# Learning the Nse4 Surface: A Nanobody Worked Example

The target is non-structural maintenance of chromosomes element 4 (Nse4) from Suillus, possibly a single domain of it.

Target sequence: MFLCSVTQIHRIVCEEVIINLFNLVINPHSFGQSVENIYYLTFLINDGVCGMDFTEEGEPVICDSVVCLESCLDDGSRGIDNNCQQMLEFDMATWRRAIEVFNITHSVIPHRL

Starting binder, a nanobody, with both chains numbered sequentially: QVQLQESGGGLVQAGGSLRLSCAASGRSISTYNVGWFRQAPGKEREFVAAVFASGGRTYYADSVKGRFTISRDNAKNTVFLQMNSLKPEDTAVYYCAGRDPDYYSGSGYLSLYWGKGTQVTVSS

Computed backbone of the complex, before any changes:
Amino acid sequence: MFLCSVTQIHRIVCEEVIINLFNLVINPHSFGQSVENIYYLTFLINDGVCGMDFTEEGEPVICDSVVCLESCLDDGSRGIDNNCQQMLEFDMATWRRAIEVFNITHSVIPHRL
Amino acid sequence: QVQLQESGGGLVQAGGSLRLSCAASGRSISTYNVGWFRQAPGKEREFVAAVFASGGRTYYADSVKGRFTISRDNAKNTVFLQMNSLKPEDTAVYYCAGRDPDYYSGSGYLSLYWGKGTQVTVSS
Repeated sequence: MFLCSVTQIHRIVCEEVIINLFNLVINPHSFGQSVENIYYLTFLINDGVCGMDFTEEGEPVICDSVVCLESCLDDGSRGIDNNCQQMLEFDMATWRRAIEVFNITHSVIPHRL
Repeated sequence: QVQLQESGGGLVQAGGSLRLSCAASGRSISTYNVGWFRQAPGKEREFVAAVFASGGRTYYADSVKGRFTISRDNAKNTVFLQMNSLKPEDTAVYYCAGRDPDYYSGSGYLSLYWGKGTQVTVSS
């Protein structure tokens, strides 16, 4: 379960090159799986496999570490910083709002049965 | 367990060309995602170009798109960065970095492997 999920998420990130954080992790059919996706993504970021960057407009994006090194790491270390910690505090109200704001109608990370 | 070594840097006139090499030893990098980064004095390290193992996809920073080409030669276990139409703003130490995106140890994914860097200086 865990290894299969993190490998799948990383493969999607590589296929997209750069992808909006919410478009990647939100499953509009399952709050629970959206939380799980965020949790798996934080492991990828913590291990330095993926990075998080921000567009000029301030939108968070995810990419493979060979593209973005400036993520939630404070000094280039592989530790979790405040931005990664805030992703772990994702609640149902935020989930519903993200679906509306980004018009999310399908899950990029396939729904798990 | 892989070591990366950059070469091909040097002094070049504006408008000139250089080809950087990122040669790997210890392991094959045929399945690695590999990126080039650069750092000018007093500036933060910035992304230049990447080549992905899956599908051979490439991605470039806007500042180098159309001038730089990243490529992979698996027979030589090497990734190249062809830099054309060089500008003084391209002056920096260039680093390659990479890892196998599918490799997973029992405790997590491996960190990026970094080369030592090669200096590129573009004179006006």

Every structure and every binding outcome described here is computed, not measured in an experiment.

## 1. Pro101Leu + Tyr109Leu

The starting design is the first current lead. This mutant changes two residues in its CDR3. The backbone of Pro101 hydrogen-bonds to target His10, while Tyr109 packs against target Leu44, Asp47 and Val49.

The likely effect of Pro101Leu + Tyr109Leu is that predicted binding gets neither stronger nor weaker, so the current lead stays. Leu101 only grazes His10, and Leu109 keeps Val49 alone. Elsewhere, binder Arg99 forms a salt bridge with target Asp64 and binder Tyr103 hydrogen-bonds to His10, though Phe52 no longer packs against Asp64. The new polar contacts may offset the lost tyrosine packing.

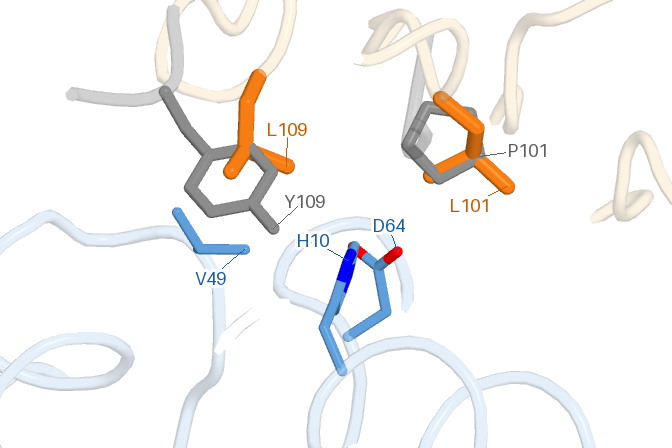
Close-up of Pro101Leu and Tyr109Leu, with the old binder laid onto the new pose: old side chains gray, new ones orange, and target His10, Val49 and Asp64 blue. Dashes in these pictures mark polar contacts in a single prediction; the text goes by what most predictions agree on, which may be fewer bonds.

## 2. Phe52Val + Tyr104Asn

Phe52, in CDR2, packs against target Cys14, Val17, Asp64, Val66 and Val67. Tyr104, in CDR3, packs against target Leu3.

Predicted binding with Phe52Val + Tyr104Asn holds, and the current lead is unchanged. The smaller Val52 reaches only Val17, and Asn104 has no steady partner. In exchange, the side chains of Asn33 and Arg57 hydrogen-bond to the target backbone at Cys14 and Glu16, and Arg99 forms a salt bridge with Asp64, although Arg57 gives up its packing on Glu15. These polar gains plausibly compensate for the lost aromatic surface.

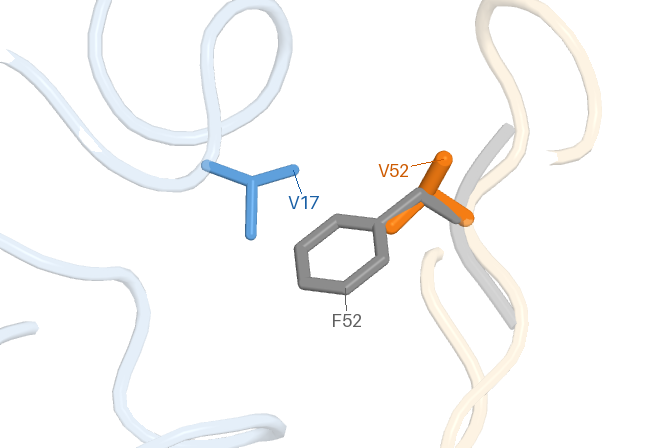
Close-up of Phe52Val beside target Val17, with the old binder laid onto the new pose.

## 3. Arg57Lys + Ser111Tyr

In CDR2, the Arg57 side chain hydrogen-bonds to the backbone of target Cys14 and packs against target Glu15. Ser111, in CDR3, has no steady target contact.

Here is the takeaway for Arg57Lys + Ser111Tyr: binding is predicted to deteriorate sharply, and the current lead stays. The mutant's modelled pose is too uncertain for its new contacts to be read. Lysine keeps the positive charge of arginine, so charge alone probably does not satisfy position 57; equally, the bulky Tyr111 may be at fault.

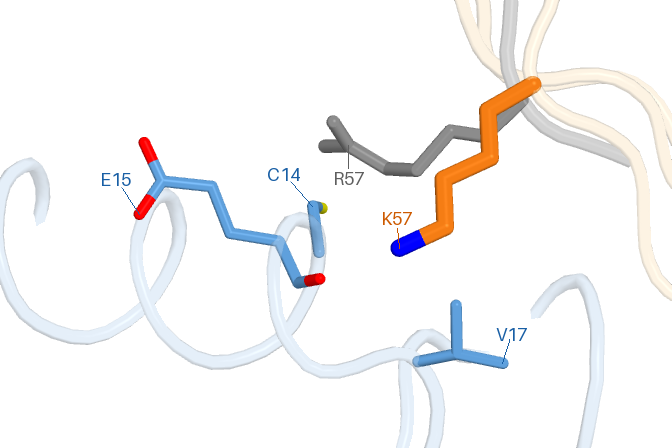
Close-up of Arg57Lys near target Cys14, Glu15 and Val17, with the variant laid onto the earlier design's pose.

## 4. Asn33Asp + Asp102Lys

Asn33, in CDR1, hydrogen-bonds to target Asp64 and packs against target Val66. Asp102, in CDR3, has no steady contact in the current lead.

In the model, Asn33Asp + Asp102Lys renders the binder far less sticky toward the target, and the substitutions are dropped. No trustworthy pose emerges. One likely contributor is charge: Asp33 would put a second negative group beside Asp64. The share owed to Lys102 remains unknown.

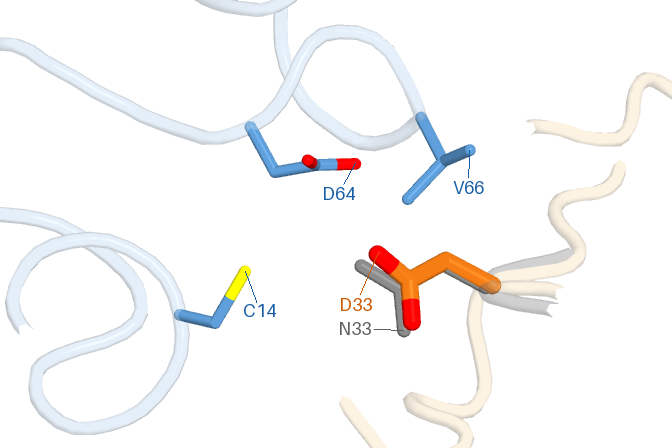
Close-up of Asn33Asp near target Cys14, Asp64 and Val66, with the variant laid onto the earlier design's pose.

## 5. Asn33Phe + Tyr109Asn

Asn33 is again the residue bonded to target Asp64 and packed on Val66. Tyr109 covers target Leu44, Asp47 and Val49.

Entry for Asn33Phe + Tyr109Asn: relative to the current lead, predicted binding deteriorates greatly, and the lead stands. The prediction does not settle on a dependable arrangement. Phenylalanine cannot make the side-chain hydrogen bond that asparagine offers Asp64, and Asn109 is smaller and more polar than tyrosine; either loss could matter.

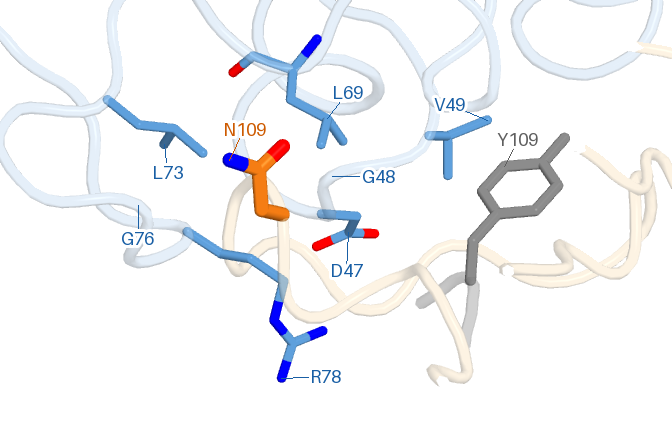
Close-up of Tyr109Asn near target Asp47, Gly48, Val49, Leu69, Leu73, Gly76 and Arg78, with the variant laid onto the earlier design's pose.

## 6. Ala50Ile + Gly108Lys

Ala50, in CDR2, lightly touches target Val66 and Val67. Gly108, in CDR3, lightly touches target Asp47.

The likely effect of Ala50Ile + Gly108Lys is that predicted binding gets much weaker, so neither substitution is kept. The new contacts cannot be read with confidence. Both replacements are larger than the residues they displace, and the added bulk may not fit; the pair does not show which one does the harm.

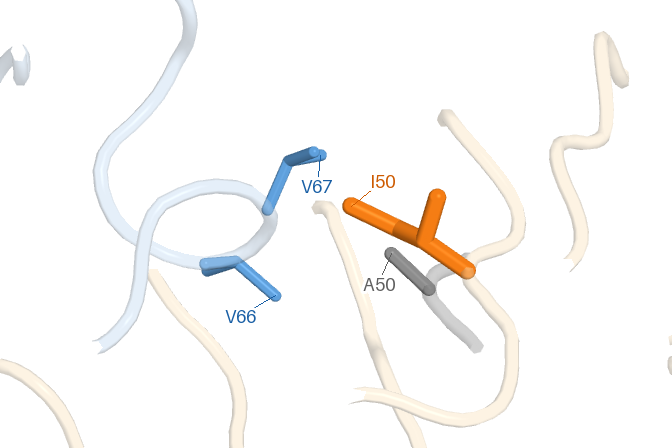
Close-up of Ala50Ile beside target Val66 and Val67.

## 7. Asn33Lys + Leu112Ile

Asn33 holds its hydrogen bond to target Asp64 and its packing on Val66. Leu112, in CDR3, packs against target Ser65.

Predicted binding with Asn33Lys + Leu112Ile worsens markedly, and the current lead remains. Its pose is unreliable. Lysine's positive charge might seem suited to Asp64, so the long side chain may simply fit poorly here. Isoleucine is close to leucine in size, but its effect is not isolated.

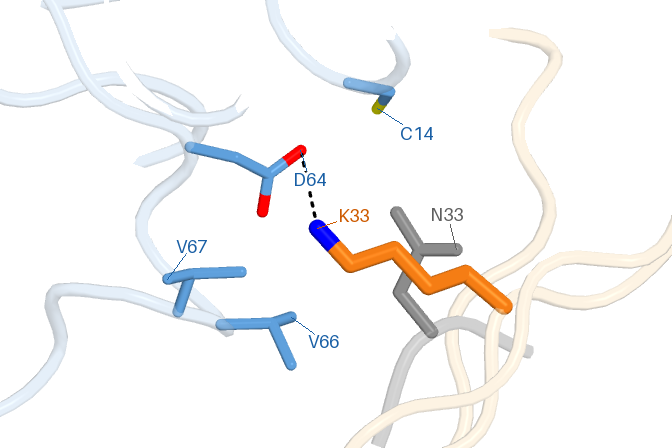
Close-up of Asn33Lys near target Cys14, Asp64, Val66 and Val67.

## 8. Arg99His + Ser105Tyr

Both substitutions fall in CDR3. Arg99 packs against target Val49, and Ser105 has no steady partner.

Here is the takeaway for Arg99His + Ser105Tyr: binding is predicted to improve, and this mutant becomes the current lead. His99 keeps Val49 and adds a hydrogen bond to target Asp64. Tyr105 packs against target Phe2, Leu3, Val6 and Asp47 and hydrogen-bonds to Asp47. Asp102 also gains a salt bridge with target Arg11. Tyrosine probably helps by offering both an aromatic ring and a polar group, though the two substitutions share the credit.

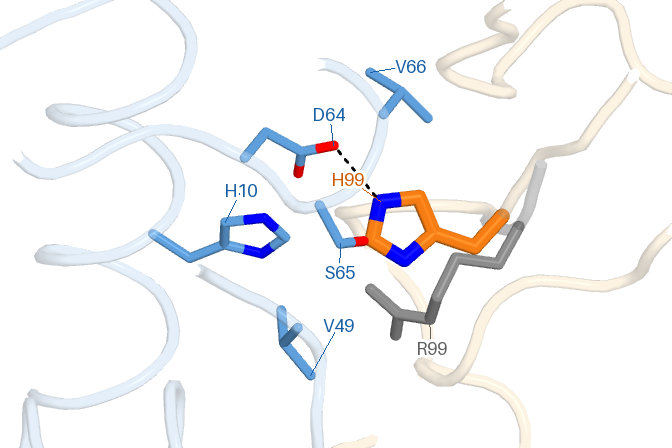
Close-up of Arg99His near target His10, Val49, Asp64, Ser65 and Val66.

## 9. Ala50Tyr + Tyr59Val

In the new lead, Ala50 packs against target Val66. Tyr59, also in CDR2, packs against target Val17, Ile18 and Val67.

In the model, Ala50Tyr + Tyr59Val renders the binder much less sticky toward the target, and the current lead stays. No confident set of contacts replaces the old one. The mutant places a large ring where alanine was small and a small side chain where tyrosine was large, and either mismatch may contribute.

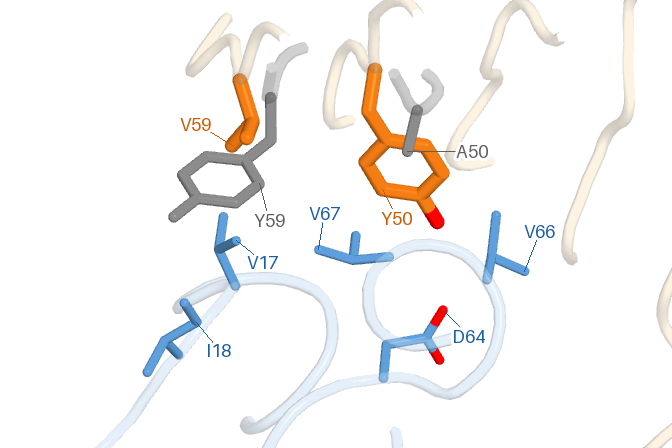
Close-up of Ala50Tyr and Tyr59Val near target Val17, Ile18, Asp64, Val66 and Val67.

## 10. Ala50Tyr + Tyr105Ala

Ala50Tyr appears again, at the residue packed on target Val66. Its partner now removes Tyr105, which packs against target Phe2, Leu3, Val6 and Asp47 and hydrogen-bonds to Asp47.

Entry for Ala50Tyr + Tyr105Ala: relative to the current lead, predicted binding deteriorates severely, and neither substitution is carried forward. The resulting pose is not dependable. Alanine lacks tyrosine's ring and hydroxyl, a plausible loss, but Tyr50 could account for the drop by itself.

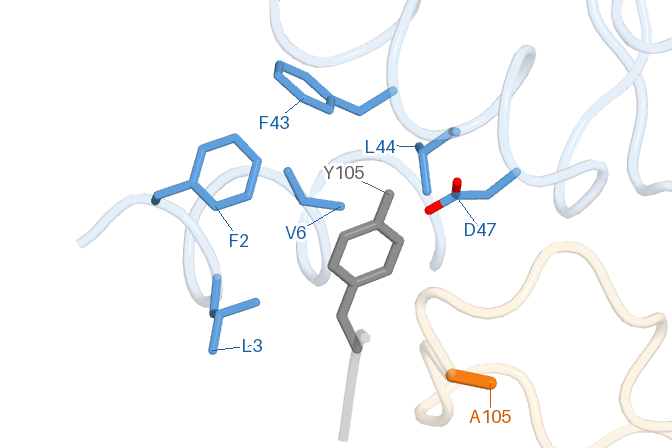
Close-up of Tyr105Ala near target Phe2, Leu3, Val6, Phe43, Leu44 and Asp47.

## 11. Arg57Pro + Leu112Pro

In the current lead, the Arg57 side chain hydrogen-bonds to the target backbone at Cys14 and Glu15 and packs on Glu15. Leu112 packs against target Ser65.

The likely effect of Arg57Pro + Leu112Pro is that predicted binding gets far weaker, so the lead is retained. The modelled interface is too uncertain to interpret. Proline has no charged side chain to replace arginine's, and it restricts the backbone; the two sites cannot be separated here.

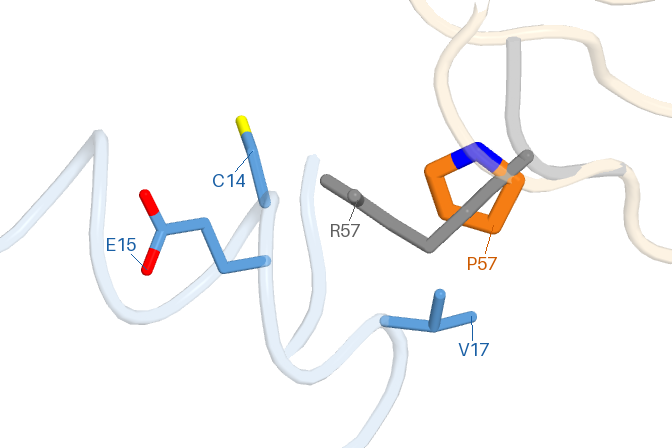
Close-up of Arg57Pro near target Cys14, Glu15 and Val17, with the variant laid onto the earlier design's pose.

## 12. Tyr59Ile + His99Ser

Tyr59 packs against target Val17, Ile18 and Val67. His99 packs against target Val49 and hydrogen-bonds to target Asp64.

Predicted binding with Tyr59Ile + His99Ser worsens greatly, and the current lead stays. Yet Ile59 keeps all of tyrosine's neighbors, and Ser99 keeps the Asp64 hydrogen bond while losing Val49. Tyr103 gains packing on Val49 and a hydrogen bond to Asp47, whereas Phe52 loses Val66. These contacts do not account for so large a drop.

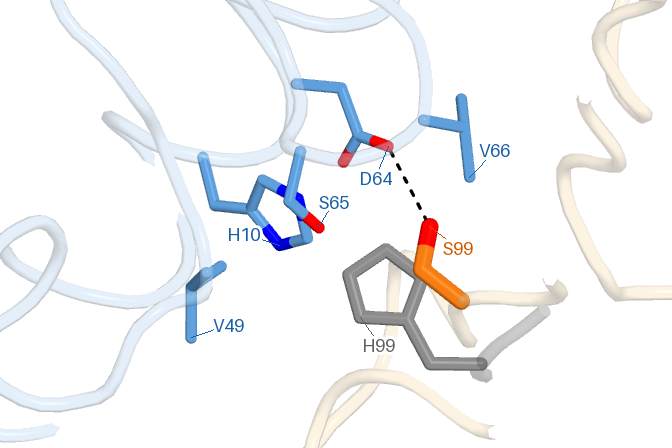
Close-up of His99Ser near target His10, Val49, Asp64, Ser65 and Val66.

## 13. Tyr104Thr + Leu110Ile

Tyr104 now only brushes target Leu3. Leu110, also in CDR3, packs against target Val49.

Here is the takeaway for Tyr104Thr + Leu110Ile: binding is predicted to hold steady, and the current lead is unchanged. Thr104 has no steady partner, and Ile110 trades its packing on Val49 for a light touch on target Asp47. Since Tyr104 contributes little contact in this lead, its loss may cost little.

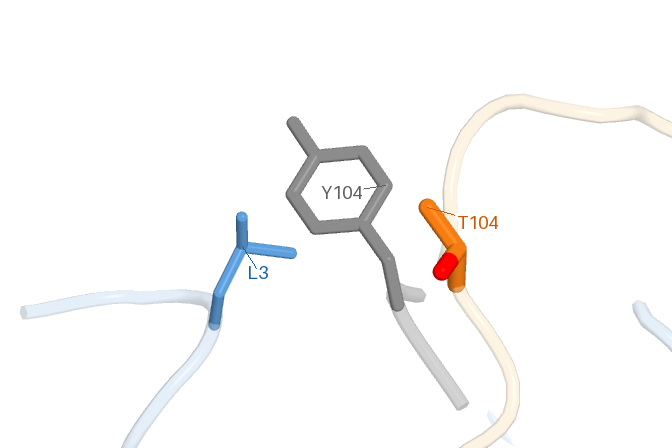
Close-up of Tyr104Thr beside target Leu3.

## 14. Tyr105Arg + Leu110Phe

Tyr105 packs against target Phe2, Leu3, Val6 and Asp47 and hydrogen-bonds to Asp47. Leu110 packs against target Val49.

In the model, Tyr105Arg + Leu110Phe renders the binder stickier toward the target, and both substitutions enter the current lead. Arg105 makes only slight contact with target Leu3 and Thr7, while Phe110 packs against Gly48 as well as Val49. The Asp102 salt bridge with Arg11 disappears, as does Leu112's packing on Ser65. The larger aromatic Phe110 is the likelier source of the gain, though this pair does not prove it.

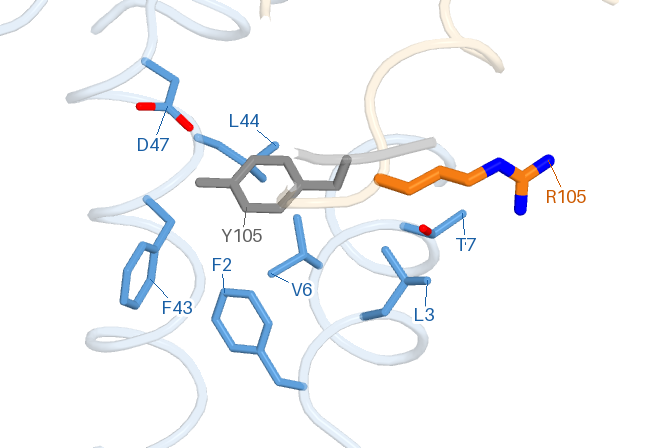
Close-up of Tyr105Arg near target Phe2, Leu3, Val6, Thr7, Phe43, Leu44 and Asp47.

## 15. Gly35Val + Tyr59Trp

Gly35, in CDR1, barely reaches target Val66. Tyr59 packs against target Val17, Ile18 and Val67.

Entry for Gly35Val + Tyr59Trp: relative to the current lead, predicted binding deteriorates strongly, and the lead stands. The new contacts are unresolved. Both replacements add bulk, which this region may not accommodate, but the mutant does not say which one matters more.

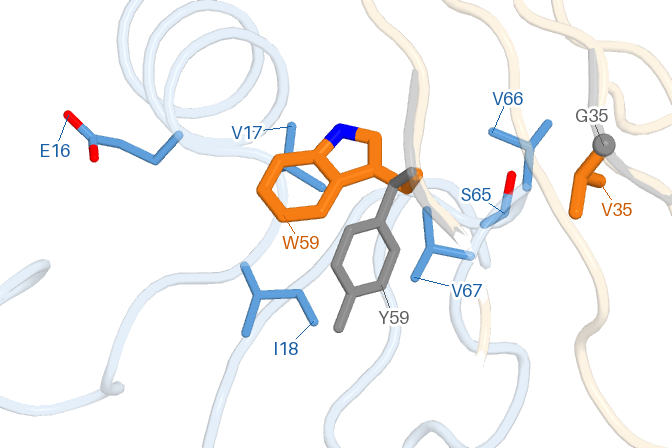
Close-up of Gly35Val and Tyr59Trp near target Glu16, Val17, Ile18, Ser65, Val66 and Val67, with the variant laid onto the earlier design's pose.

## 16. Pro101Ala + Gly106Lys

Pro101 lies lightly against target His10. Gly106, in CDR3, lightly touches target Phe2, Leu3 and Val6.

The likely effect of Pro101Ala + Gly106Lys is that predicted binding gets much weaker, and the current lead remains. No reliable pose is available. Lys106 would bring a long, charged side chain to a largely hydrophobic patch, a plausible problem, though Pro101Ala may also contribute.

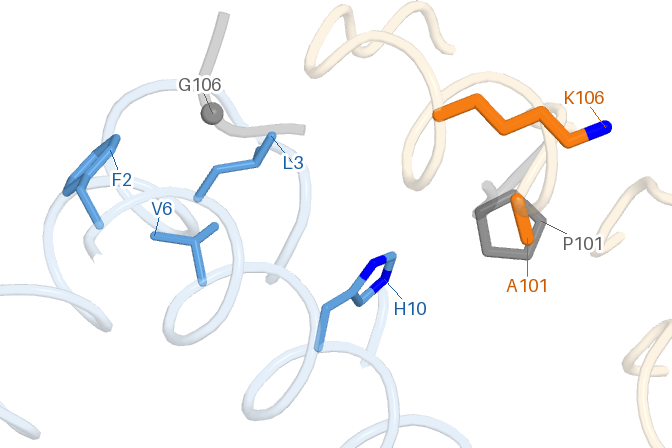
Close-up of Pro101Ala and Gly106Lys near target Phe2, Leu3, Val6 and His10, with the variant laid onto the earlier design's pose.

## 17. Tyr32Phe + Arg105Tyr

Tyr32, in CDR1, has no steady target contact. Arg105 only skims target Leu3 and Thr7, and the substitution returns tyrosine to this position.

Predicted binding with Tyr32Phe + Arg105Tyr improves, and the mutant becomes the current lead. Phe32 still has no steady target contact. Tyr105 now packs against target Thr7, His10 and Arg11 and hydrogen-bonds to His10, while Pro101 packs on His10. The aromatic, polar-tipped tyrosine probably uses this patch better than arginine, although any indirect effect of Phe32 is not separated out.

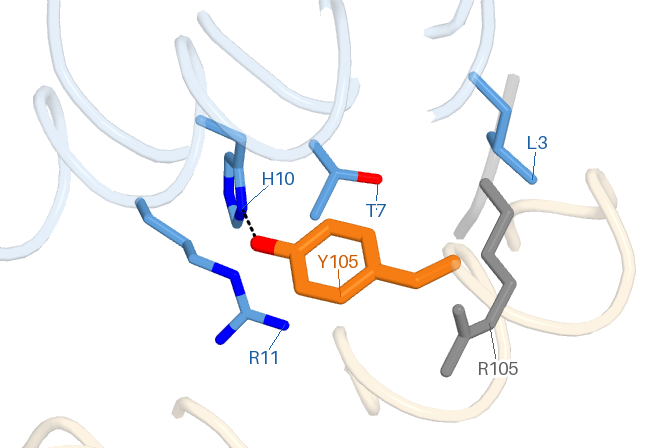
Close-up of Arg105Tyr near target Leu3, Thr7, His10 and Arg11.

## 18. Gly35Phe + Leu112Asn

Gly35 lightly touches target Val66. Leu112 lightly touches target Ser65, Val66 and Leu69.

Here is the takeaway for Gly35Phe + Leu112Asn: binding is predicted to deteriorate sharply, and the current lead stays. The pose cannot be trusted in detail. Phe35 is far larger than glycine, and Asn112 puts a polar group near hydrophobic Val66 and Leu69; either may be costly.

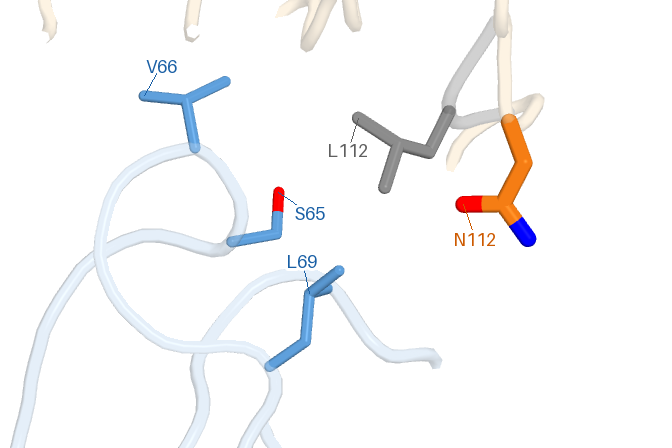
Close-up of Leu112Asn near target Ser65, Val66 and Leu69, with the variant laid onto the earlier design's pose.

## 19. Gly35Pro + Phe110Ile

Gly35 again sits lightly against target Val66. Phe110 packs against target Gly48 and Val49.

In the model, Gly35Pro + Phe110Ile renders the binder far less sticky toward the target, so the current lead is kept. Its contacts are not confidently placed. Ile110 gives up the aromatic ring, while Pro35 replaces the most flexible residue with a rigid one; their separate costs are unknown.

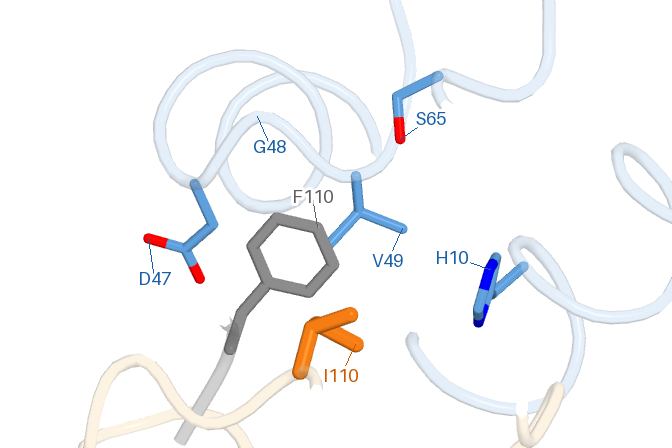
Close-up of Phe110Ile near target His10, Asp47, Gly48, Val49 and Ser65.

## The final design

The overall best is the mutant from trial 17. Relative to the start it carries Tyr32Phe, Arg99His, Ser105Tyr and Leu110Phe, and its predicted binding is far stronger.

Final binder sequence: QVQLQESGGGLVQAGGSLRLSCAASGRSISTFNVGWFRQAPGKEREFVAAVFASGGRTYYADSVKGRFTISRDNAKNTVFLQMNSLKPEDTAVYYCAGHDPDYYYGSGYFSLYWGKGTQVTVSS

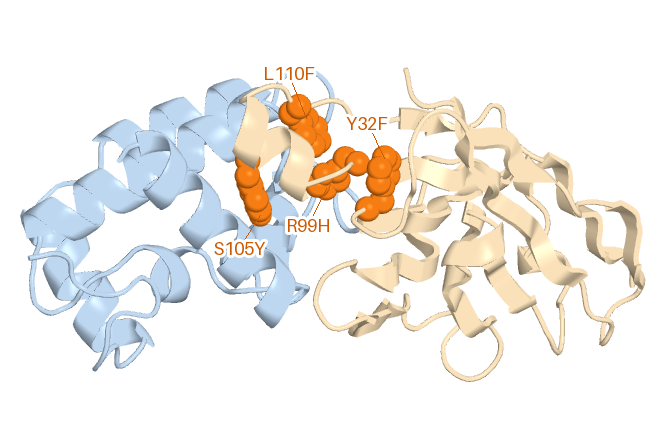
The whole final complex, with the target pale blue, the binder pale orange and the side chains that differ from the start shown as orange spheres.

## What this target wants from a binder

The predictions favor an aromatic surface over the target's hydrophobic Val66, Val67 and Leu69. Phe37, Phe47 and Trp114 supply it from the framework, where no substitution is tried, and Phe52 adds to it from CDR2. Position 52 looks forgiving, since valine holds even alongside Tyr104Asn. Tyr59 covers Val17, Ile18 and Val67; valine, isoleucine and tryptophan all appear in much weaker mutants, always with a partner substitution.

Near Asp64, the predictions favor a neutral hydrogen-bonding side chain at position 33. Asparagine serves there, while aspartate, phenylalanine and lysine all coincide with large losses. His99 also bonds to Asp64, but serine's ability to do the same does not rescue its mutant. Arg57 is best left alone, as neither lysine nor proline succeeds in the pairs tried.

In CDR3, tyrosine at 105 suits the patch around Thr7, His10 and Arg11, and phenylalanine at 110 suits Gly48 and Val49. Position 104 is more tolerant: asparagine and threonine both come through without a predicted change.

The predictions advise against enlarging Ala50 or Gly35, placing lysine at 102, 106 or 108, or replacing Leu112. Because every mutant here combines two substitutions, these cautions mark positions to test singly, not settled rules.